# Editing a nanobody against a regulator of nucleoside diphosphate kinase

The target was a regulator of nucleoside diphosphate kinase from Cyclobacteriaceae.

Target sequence: MQEPIMVTTSIYDFIKDRIRRKRVTPAEEQLLTAELQTAKQVVSRELPENVVKVGSRVSIKDHTLGIEKEYHFVGMGKSKPSKGRYAIDSSIALATLGRKEGNVIDWTFDDSMRKIEILSVKNTV

Starting nanobody, numbered sequentially along its chain: QVQLAESGGGLVQPGGSLRLSCSASGGTSGLYIMGWYRQAPGKQRELVASIFFKKGGKTNYADSVKGRFTISRDNVEKRVYLEMNNLKPEDTAVYYCNALVRGVVYWGQGTQVTVSS

Predicted complex (target, then binder):
Amino acid sequence: MQEPIMVTTSIYDFIKDRIRRKRVTPAEEQLLTAELQTAKQVVSRELPENVVKVGSRVSIKDHTLGIEKEYHFVGMGKSKPSKGRYAIDSSIALATLGRKEGNVIDWTFDDSMRKIEILSVKNTV
Amino acid sequence: QVQLAESGGGLVQPGGSLRLSCSASGGTSGLYIMGWYRQAPGKQRELVASIFFKKGGKTNYADSVKGRFTISRDNVEKRVYLEMNNLKPEDTAVYYCNALVRGVVYWGQGTQVTVSS
């Protein structure tokens, strides 16, 4: 069981739209649908600094693979993985948007479940 | 390899009740969530309810069924149930069981529920 995500209404609607348009895998749909049921919707100014959002630089430990990596979450169409930039519709962004620094979650990647941990969230410009 | 078997569908009058059942077999180690989706003619398949097979058993419901439908599980038998009360014509659909097992979703064949006078 995972803690409720905290997101702005715009991100909530973004995720809901991805599900409705079938732009996520069936496994992602099931997990995201469950997350949205308990999601806390807030206005932007109420979003804590340690919560993953658009623009965040996030260090993530994949405990299943033993890998630690930094992700910079960017808007749609701005992905450049060779520079660490991942669009907000990427699997790793969908898994982590709205989660707090220190959260450990189970998520689906490449038809497998992996345990990931959000080590740090940086939201400064 | 994972197989899902649904039962309990049928024809019922408005205001009536039905109980759906679904069992998972064939390699259910790592079963994470089971759920019920439905598809009416000409519409996309939509969530009805889901339940975690992890400790705690958190439930999730579509807004259109809250207060009328109840999902429950038998964690030992890897079975999920959907109690459907106060059924309405708009609940008419094929109901599909699904399960998330080790990161992959498996679907049942579906069971017809028809609410009509």

All structures and outcomes below are computed predictions that have not been tested by experiment.

## 1. Mutant R102M

With R102M, the binder was predicted to hold the target far more loosely than the starting design did. R102, in the binder's CDR3, had only grazed target residues D111, S112 and M113, yet the mutant could not be placed on the target with confidence. Such light contacts do not explain so large a loss, although the positive charge may have been useful near the acidic D111. The starting design remained the running best.

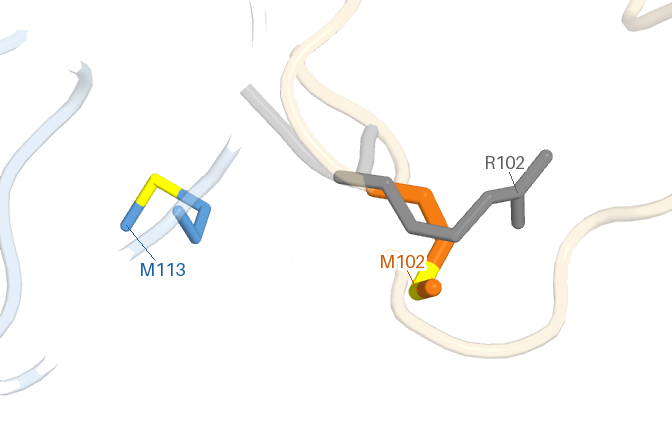
R102M overlaid on the earlier pose near target M113, with the old side chain gray, the new one orange and the target blue. These views use one predicted model apiece and draw its polar contacts as dashes; a bond that most other predictions lack is treated as absent in the text.

## 2. Mutant Y32R

Edited by Y32R, the binder was expected to bind far less strongly than the running best. Its CDR1 tyrosine had rested against target L31, D106 and M113, whereas the mutant had no reliable binding position. Arginine could in principle pair with the aspartate, but its charged tip probably suited the leucine and methionine poorly. The edit was dropped.

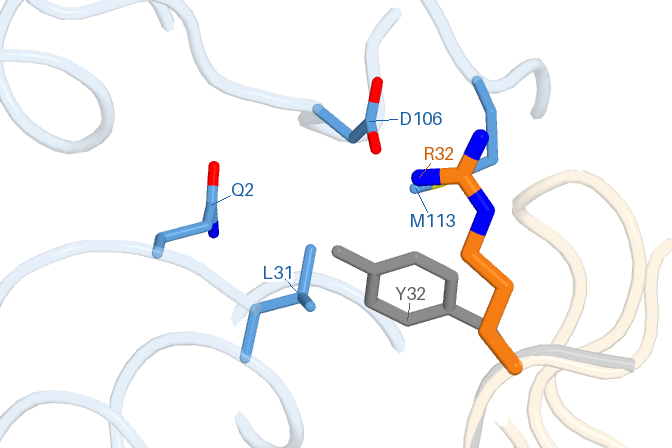
Y32R overlaid on the earlier pose, with target Q2, L31, D106 and M113.

## 3. Mutant Y32M

The Y32M mutant was a worse predicted binder than the running best, and was also set aside. Its placement was uncertain, so nothing could be said to replace the tyrosine's contacts with target L31, D106 and M113. The loss was milder than with arginine, suggesting that a flexible hydrophobic chain could do part of the aromatic ring's work.

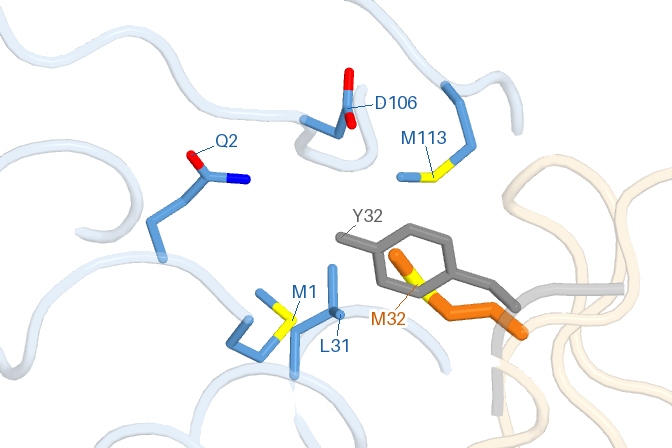
Y32M with target M1, Q2, L31, D106 and M113.

## 4. Mutant I33L+L100F+V104P+V105Y

Together, I33L+L100F+V104P+V105Y rendered the modelled binder far less sticky toward the target. In the running best, I33 of CDR1 lay against target Q30. In CDR3, L100 met target A27 and L31, V104 met target D111, and V105 met target P26 and A27.

No dependable complex emerged for the mutant. The two new aromatic rings may have crowded the target helix, or proline may have distorted the loop, but no single edit could be blamed. None was kept.

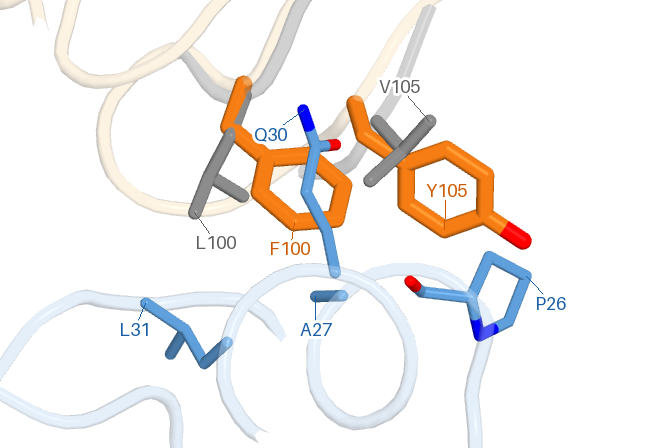
V105Y and L100F overlaid on the earlier pose, with target P26, A27, Q30 and L31.

## 5. Mutant N98H

The N98H substitution greatly reduced predicted affinity and was rejected. N98, in the binder's CDR3, had formed a hydrogen bond with Q30 on a target helix; with histidine, the binding position became uncertain. Histidine can also form hydrogen bonds, so the size and geometry of the small amide probably mattered as well as its polarity.

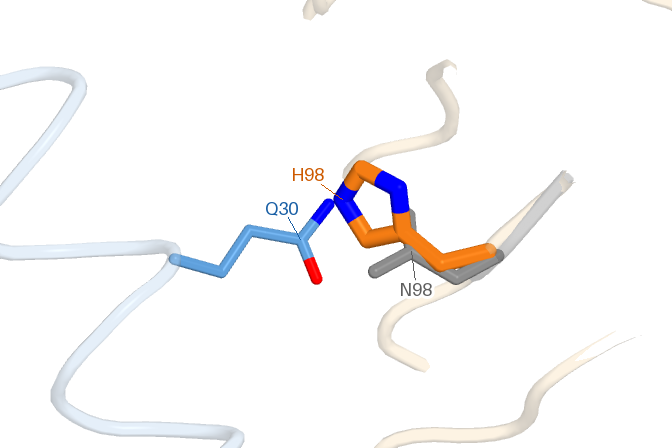
N98H overlaid on the earlier pose beside target Q30.

## 6. Mutant G103T

Swapped into the running best, G103T severely impaired predicted binding. The backbone of this CDR3 glycine had hydrogen-bonded to T108 on a target strand, and the mutant gave no trustworthy arrangement. Glycine permits backbone angles and close approaches that a branched residue resists, so threonine may have disturbed the loop shape behind that bond. Glycine stayed.

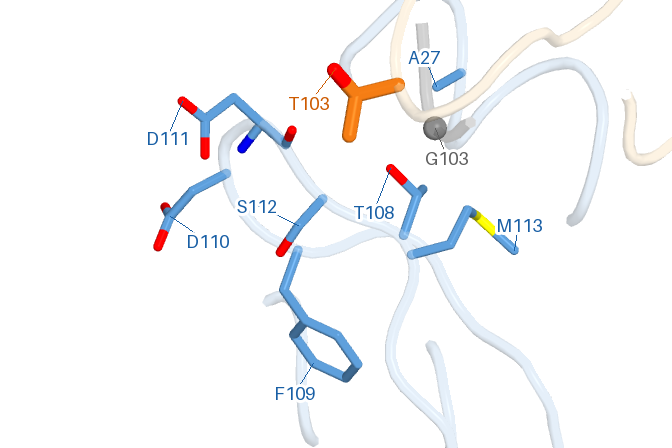
G103T with target A27 and the stretch from T108 to M113.

## 7. Mutant K58R

With K58R, the binder was predicted to hold the target more tightly. The CDR2 lysine had leaned on target M1 and hydrogen-bonded to target T38, while the arginine only brushed target M1, A34 and T38. Arginine keeps the positive charge and offers more hydrogen bond donors, but these lighter contacts did not explain the gain. The mutant became the running best.

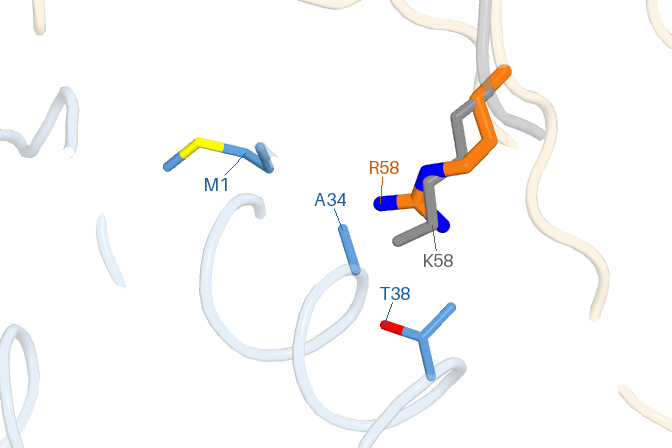
K58R with target M1, A34 and T38.

## 8. Mutant K54R

After the K54R edit, the binder was expected to bind about as strongly as the running best. This CDR2 lysine had made no lasting contact with the target, whereas arginine formed a salt bridge with target D106. Pairing charges costs them water and freedom of movement, which may have cancelled the benefit. The running best kept K54.

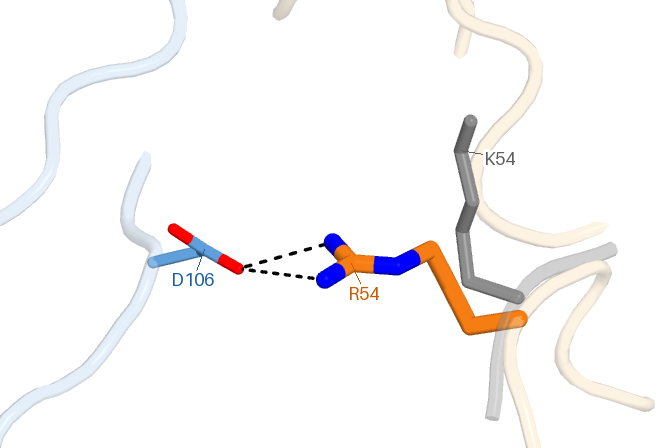
K54R beside target D106.

## 9. Mutant Y32T

The Y32T mutant was a far worse predicted binder than the running best and was discarded. The binder's Y32 now hydrogen-bonded to target D106 as well as lying against target L31, D106 and M113. Threonine left the complex poorly defined. It retains a hydroxyl group, but probably lacked both the reach and the broad nonpolar surface of tyrosine.

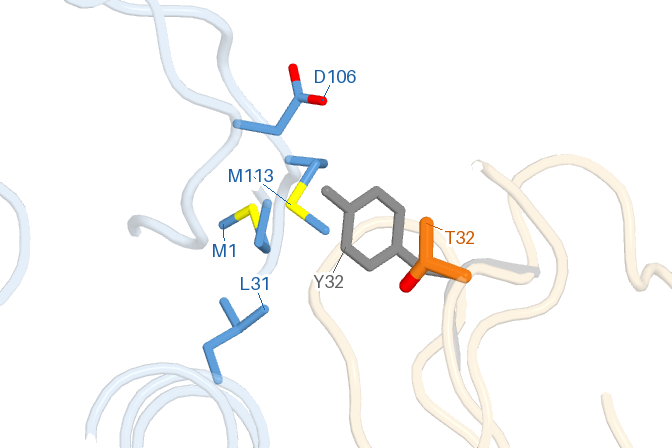
Y32T overlaid on the earlier pose, with target M1, L31, D106 and M113.

## 10. Mutant Y32R+I33F+R58G+N98V

The combination Y32R+I33F+R58G+N98V made the binder far less sticky in the prediction, with no convincing placement on the target. It replaced the tyrosine that met target L31, D106 and M113, and the arginine that skimmed target M1, A34 and T38. It also changed two partners of target Q30, enlarging the binder's I33 and removing the amide of its N98.

Y32R had been very damaging alone and might have sufficed here, but the contributions could not be separated. The running best was unchanged.

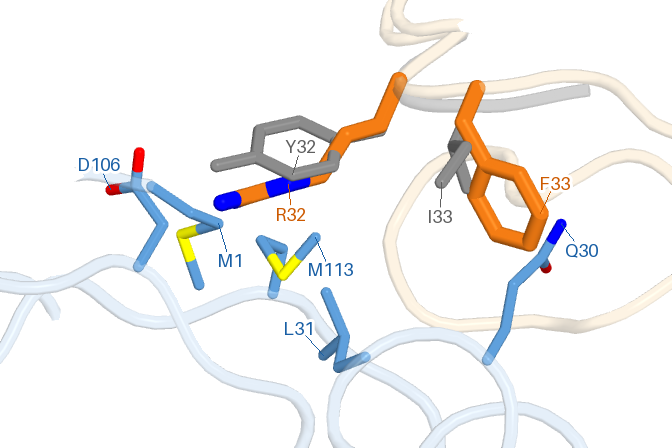
Y32R and I33F overlaid on the earlier pose, with target M1, Q30, L31, D106 and M113.

## 11. Mutant L100F

The L100F substitution sharply lowered computed affinity and was not kept. The CDR3 leucine had nestled against target A27 and L31, about one helical turn apart, while the mutant could not be positioned reliably. This isolated one edit from mutant 4 and showed it to be unfavorable by itself. Both side chains are hydrophobic, so the likely problem was the ring's size or flat shape.

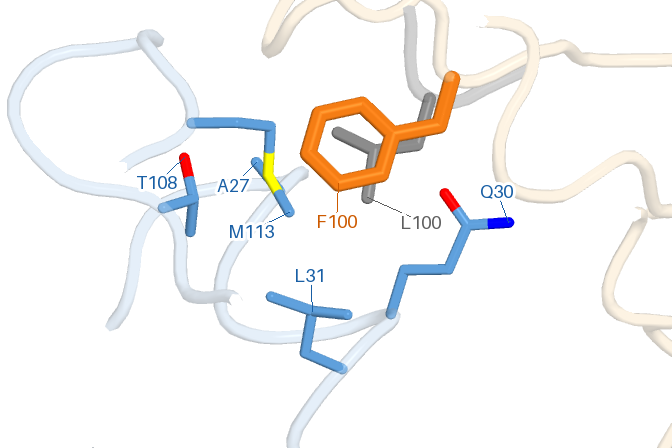
L100F with target A27, Q30, L31, T108 and M113.

## 12. Mutant K55G

Introduced into the running best, K55G boosted predicted binding. The CDR2 lysine had made only glancing contact with target M1, and glycine made no persistent contact, so no new interaction at this position accounted for the gain. Glycine may have eased a turn in the loop or relieved repulsion among the binder's K54, K55 and R58. The edit was carried forward with K58R.

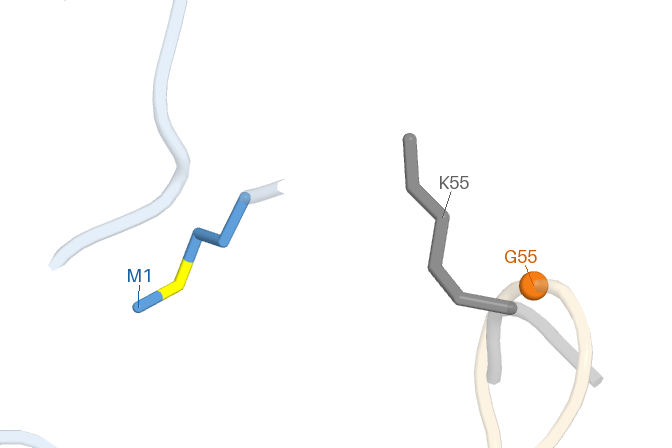
K55G beside target M1.

## 13. Mutant L100W

With L100W, the binder was predicted to hold the target far more loosely than the running best. The leucine's fit against target A27 and L31 gave way to an uncertain complex. Tryptophan is larger still than phenylalanine, which supported the inference that this part of the helix left little room for an aromatic ring. Leucine was retained.

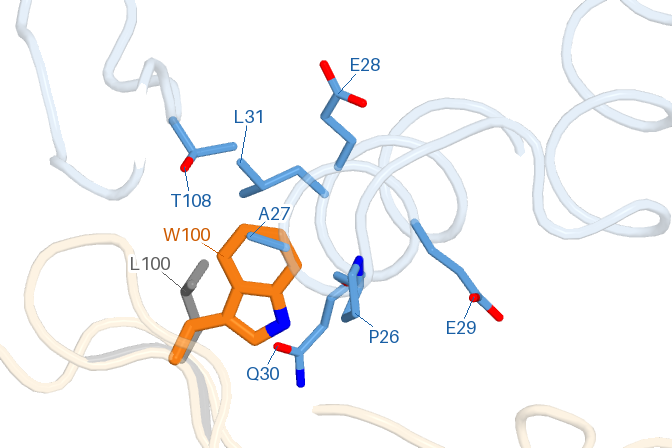
L100W overlaid on the earlier pose, with target P26 through L31 and T108.

## 14. Mutant G35T+K54R+V104K+Y106S

Edited by G35T+K54R+V104K+Y106S, the binder was expected to bind more strongly, and it became the running best. In CDR1, T35 pressed against target Q30, which glycine had scarcely reached. In CDR3, K104 lay against target D111 as valine had, bringing a positive charge near the aspartate, though no salt bridge was seen. Binder positions 54 and 106 had no stable target contact before or after.

The interface also shifted elsewhere. The binder's framework Y37 gained hydrogen bonds to target E29 and Q30, and its L47 moved from target T33 to E29. Binder Y61 lost its backbone hydrogen bond to target Q37, and binder L100 lost contact with target A27. A closer fit around target E29 and Q30 may have produced the gain, but the credit belonged to the four edits as a group.

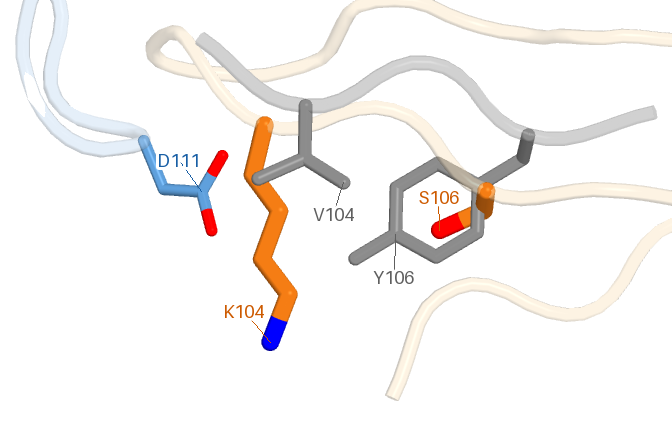
V104K and Y106S with target D111.

## 15. Mutant L100W

In this new background, the L100W mutant was a far worse predicted binder than the running best. The binder's L100 now rested on target L31 alone, yet tryptophan again left the binding position in doubt. Losing the contact with target A27 had apparently not opened usable room for a large ring. The edit was rejected.

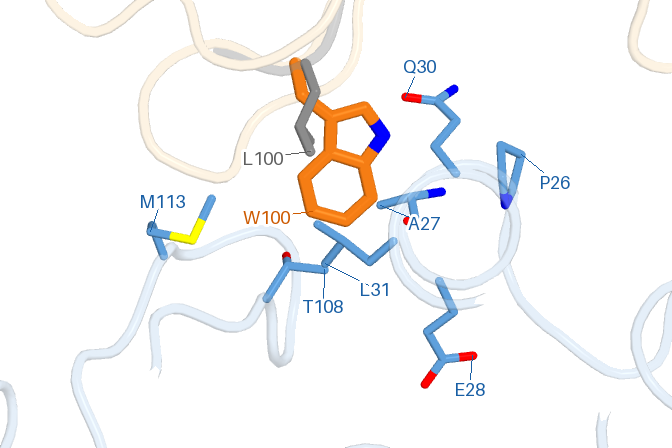
L100W overlaid on the earlier pose, with target residues including A27, Q30, L31 and M113.

## What the target wants from a binder

The best design overall was mutant 14, carrying G35T+K54R+K55G+K58R+V104K+Y106S relative to the start. It was predicted to bind far better than the starting design, with a confidently modelled interface.

Final sequence: QVQLAESGGGLVQPGGSLRLSCSASGGTSGLYIMTWYRQAPGKQRELVASIFFRGGGRTNYADSVKGRFTISRDNVEKRVYLEMNNLKPEDTAVYYCNALVRGKVSWGQGTQVTVSS

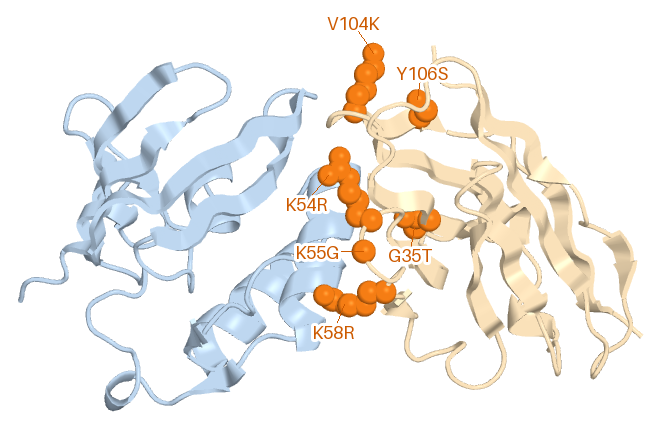
The final complex, with the target pale blue, the binder pale orange and the side chains that differ from the start as orange spheres.

The predictions favored a binder that covered the target's helical surface from P26 to Q37. Target Q30 was central, forming hydrogen bonds with the binder's Y37 and N98 while its I33, T35 and L47 closed around it. Binder Y37 and L47 also engaged target E29. At one end, binder V105 and W107 covered target P26, while Q44 and R45 of the framework met the nearby target K22. At the other, binder F52, R58 and N60 gathered around target A34, with the arginine hydrogen-bonding to its backbone.

Target L31 was best served by an aromatic tyrosine at binder position 32, which also reached target M113, and by leucine at position 100. CDR3 held the target's strands through backbone hydrogen bonds, from R102 to target M113 and from G103 to target T108, with K104 against target D111.

The predictions therefore favored keeping the binder's Y32, L100, R102 and G103 and a small amide at 98, together with glycine at 55 and arginine at 58. They disfavored aromatic bulk at 100, histidine at 98, methionine at 102, threonine at 103, and every tested replacement of the ring at 32. An added salt bridge to target D106 brought no clear predicted benefit on its own.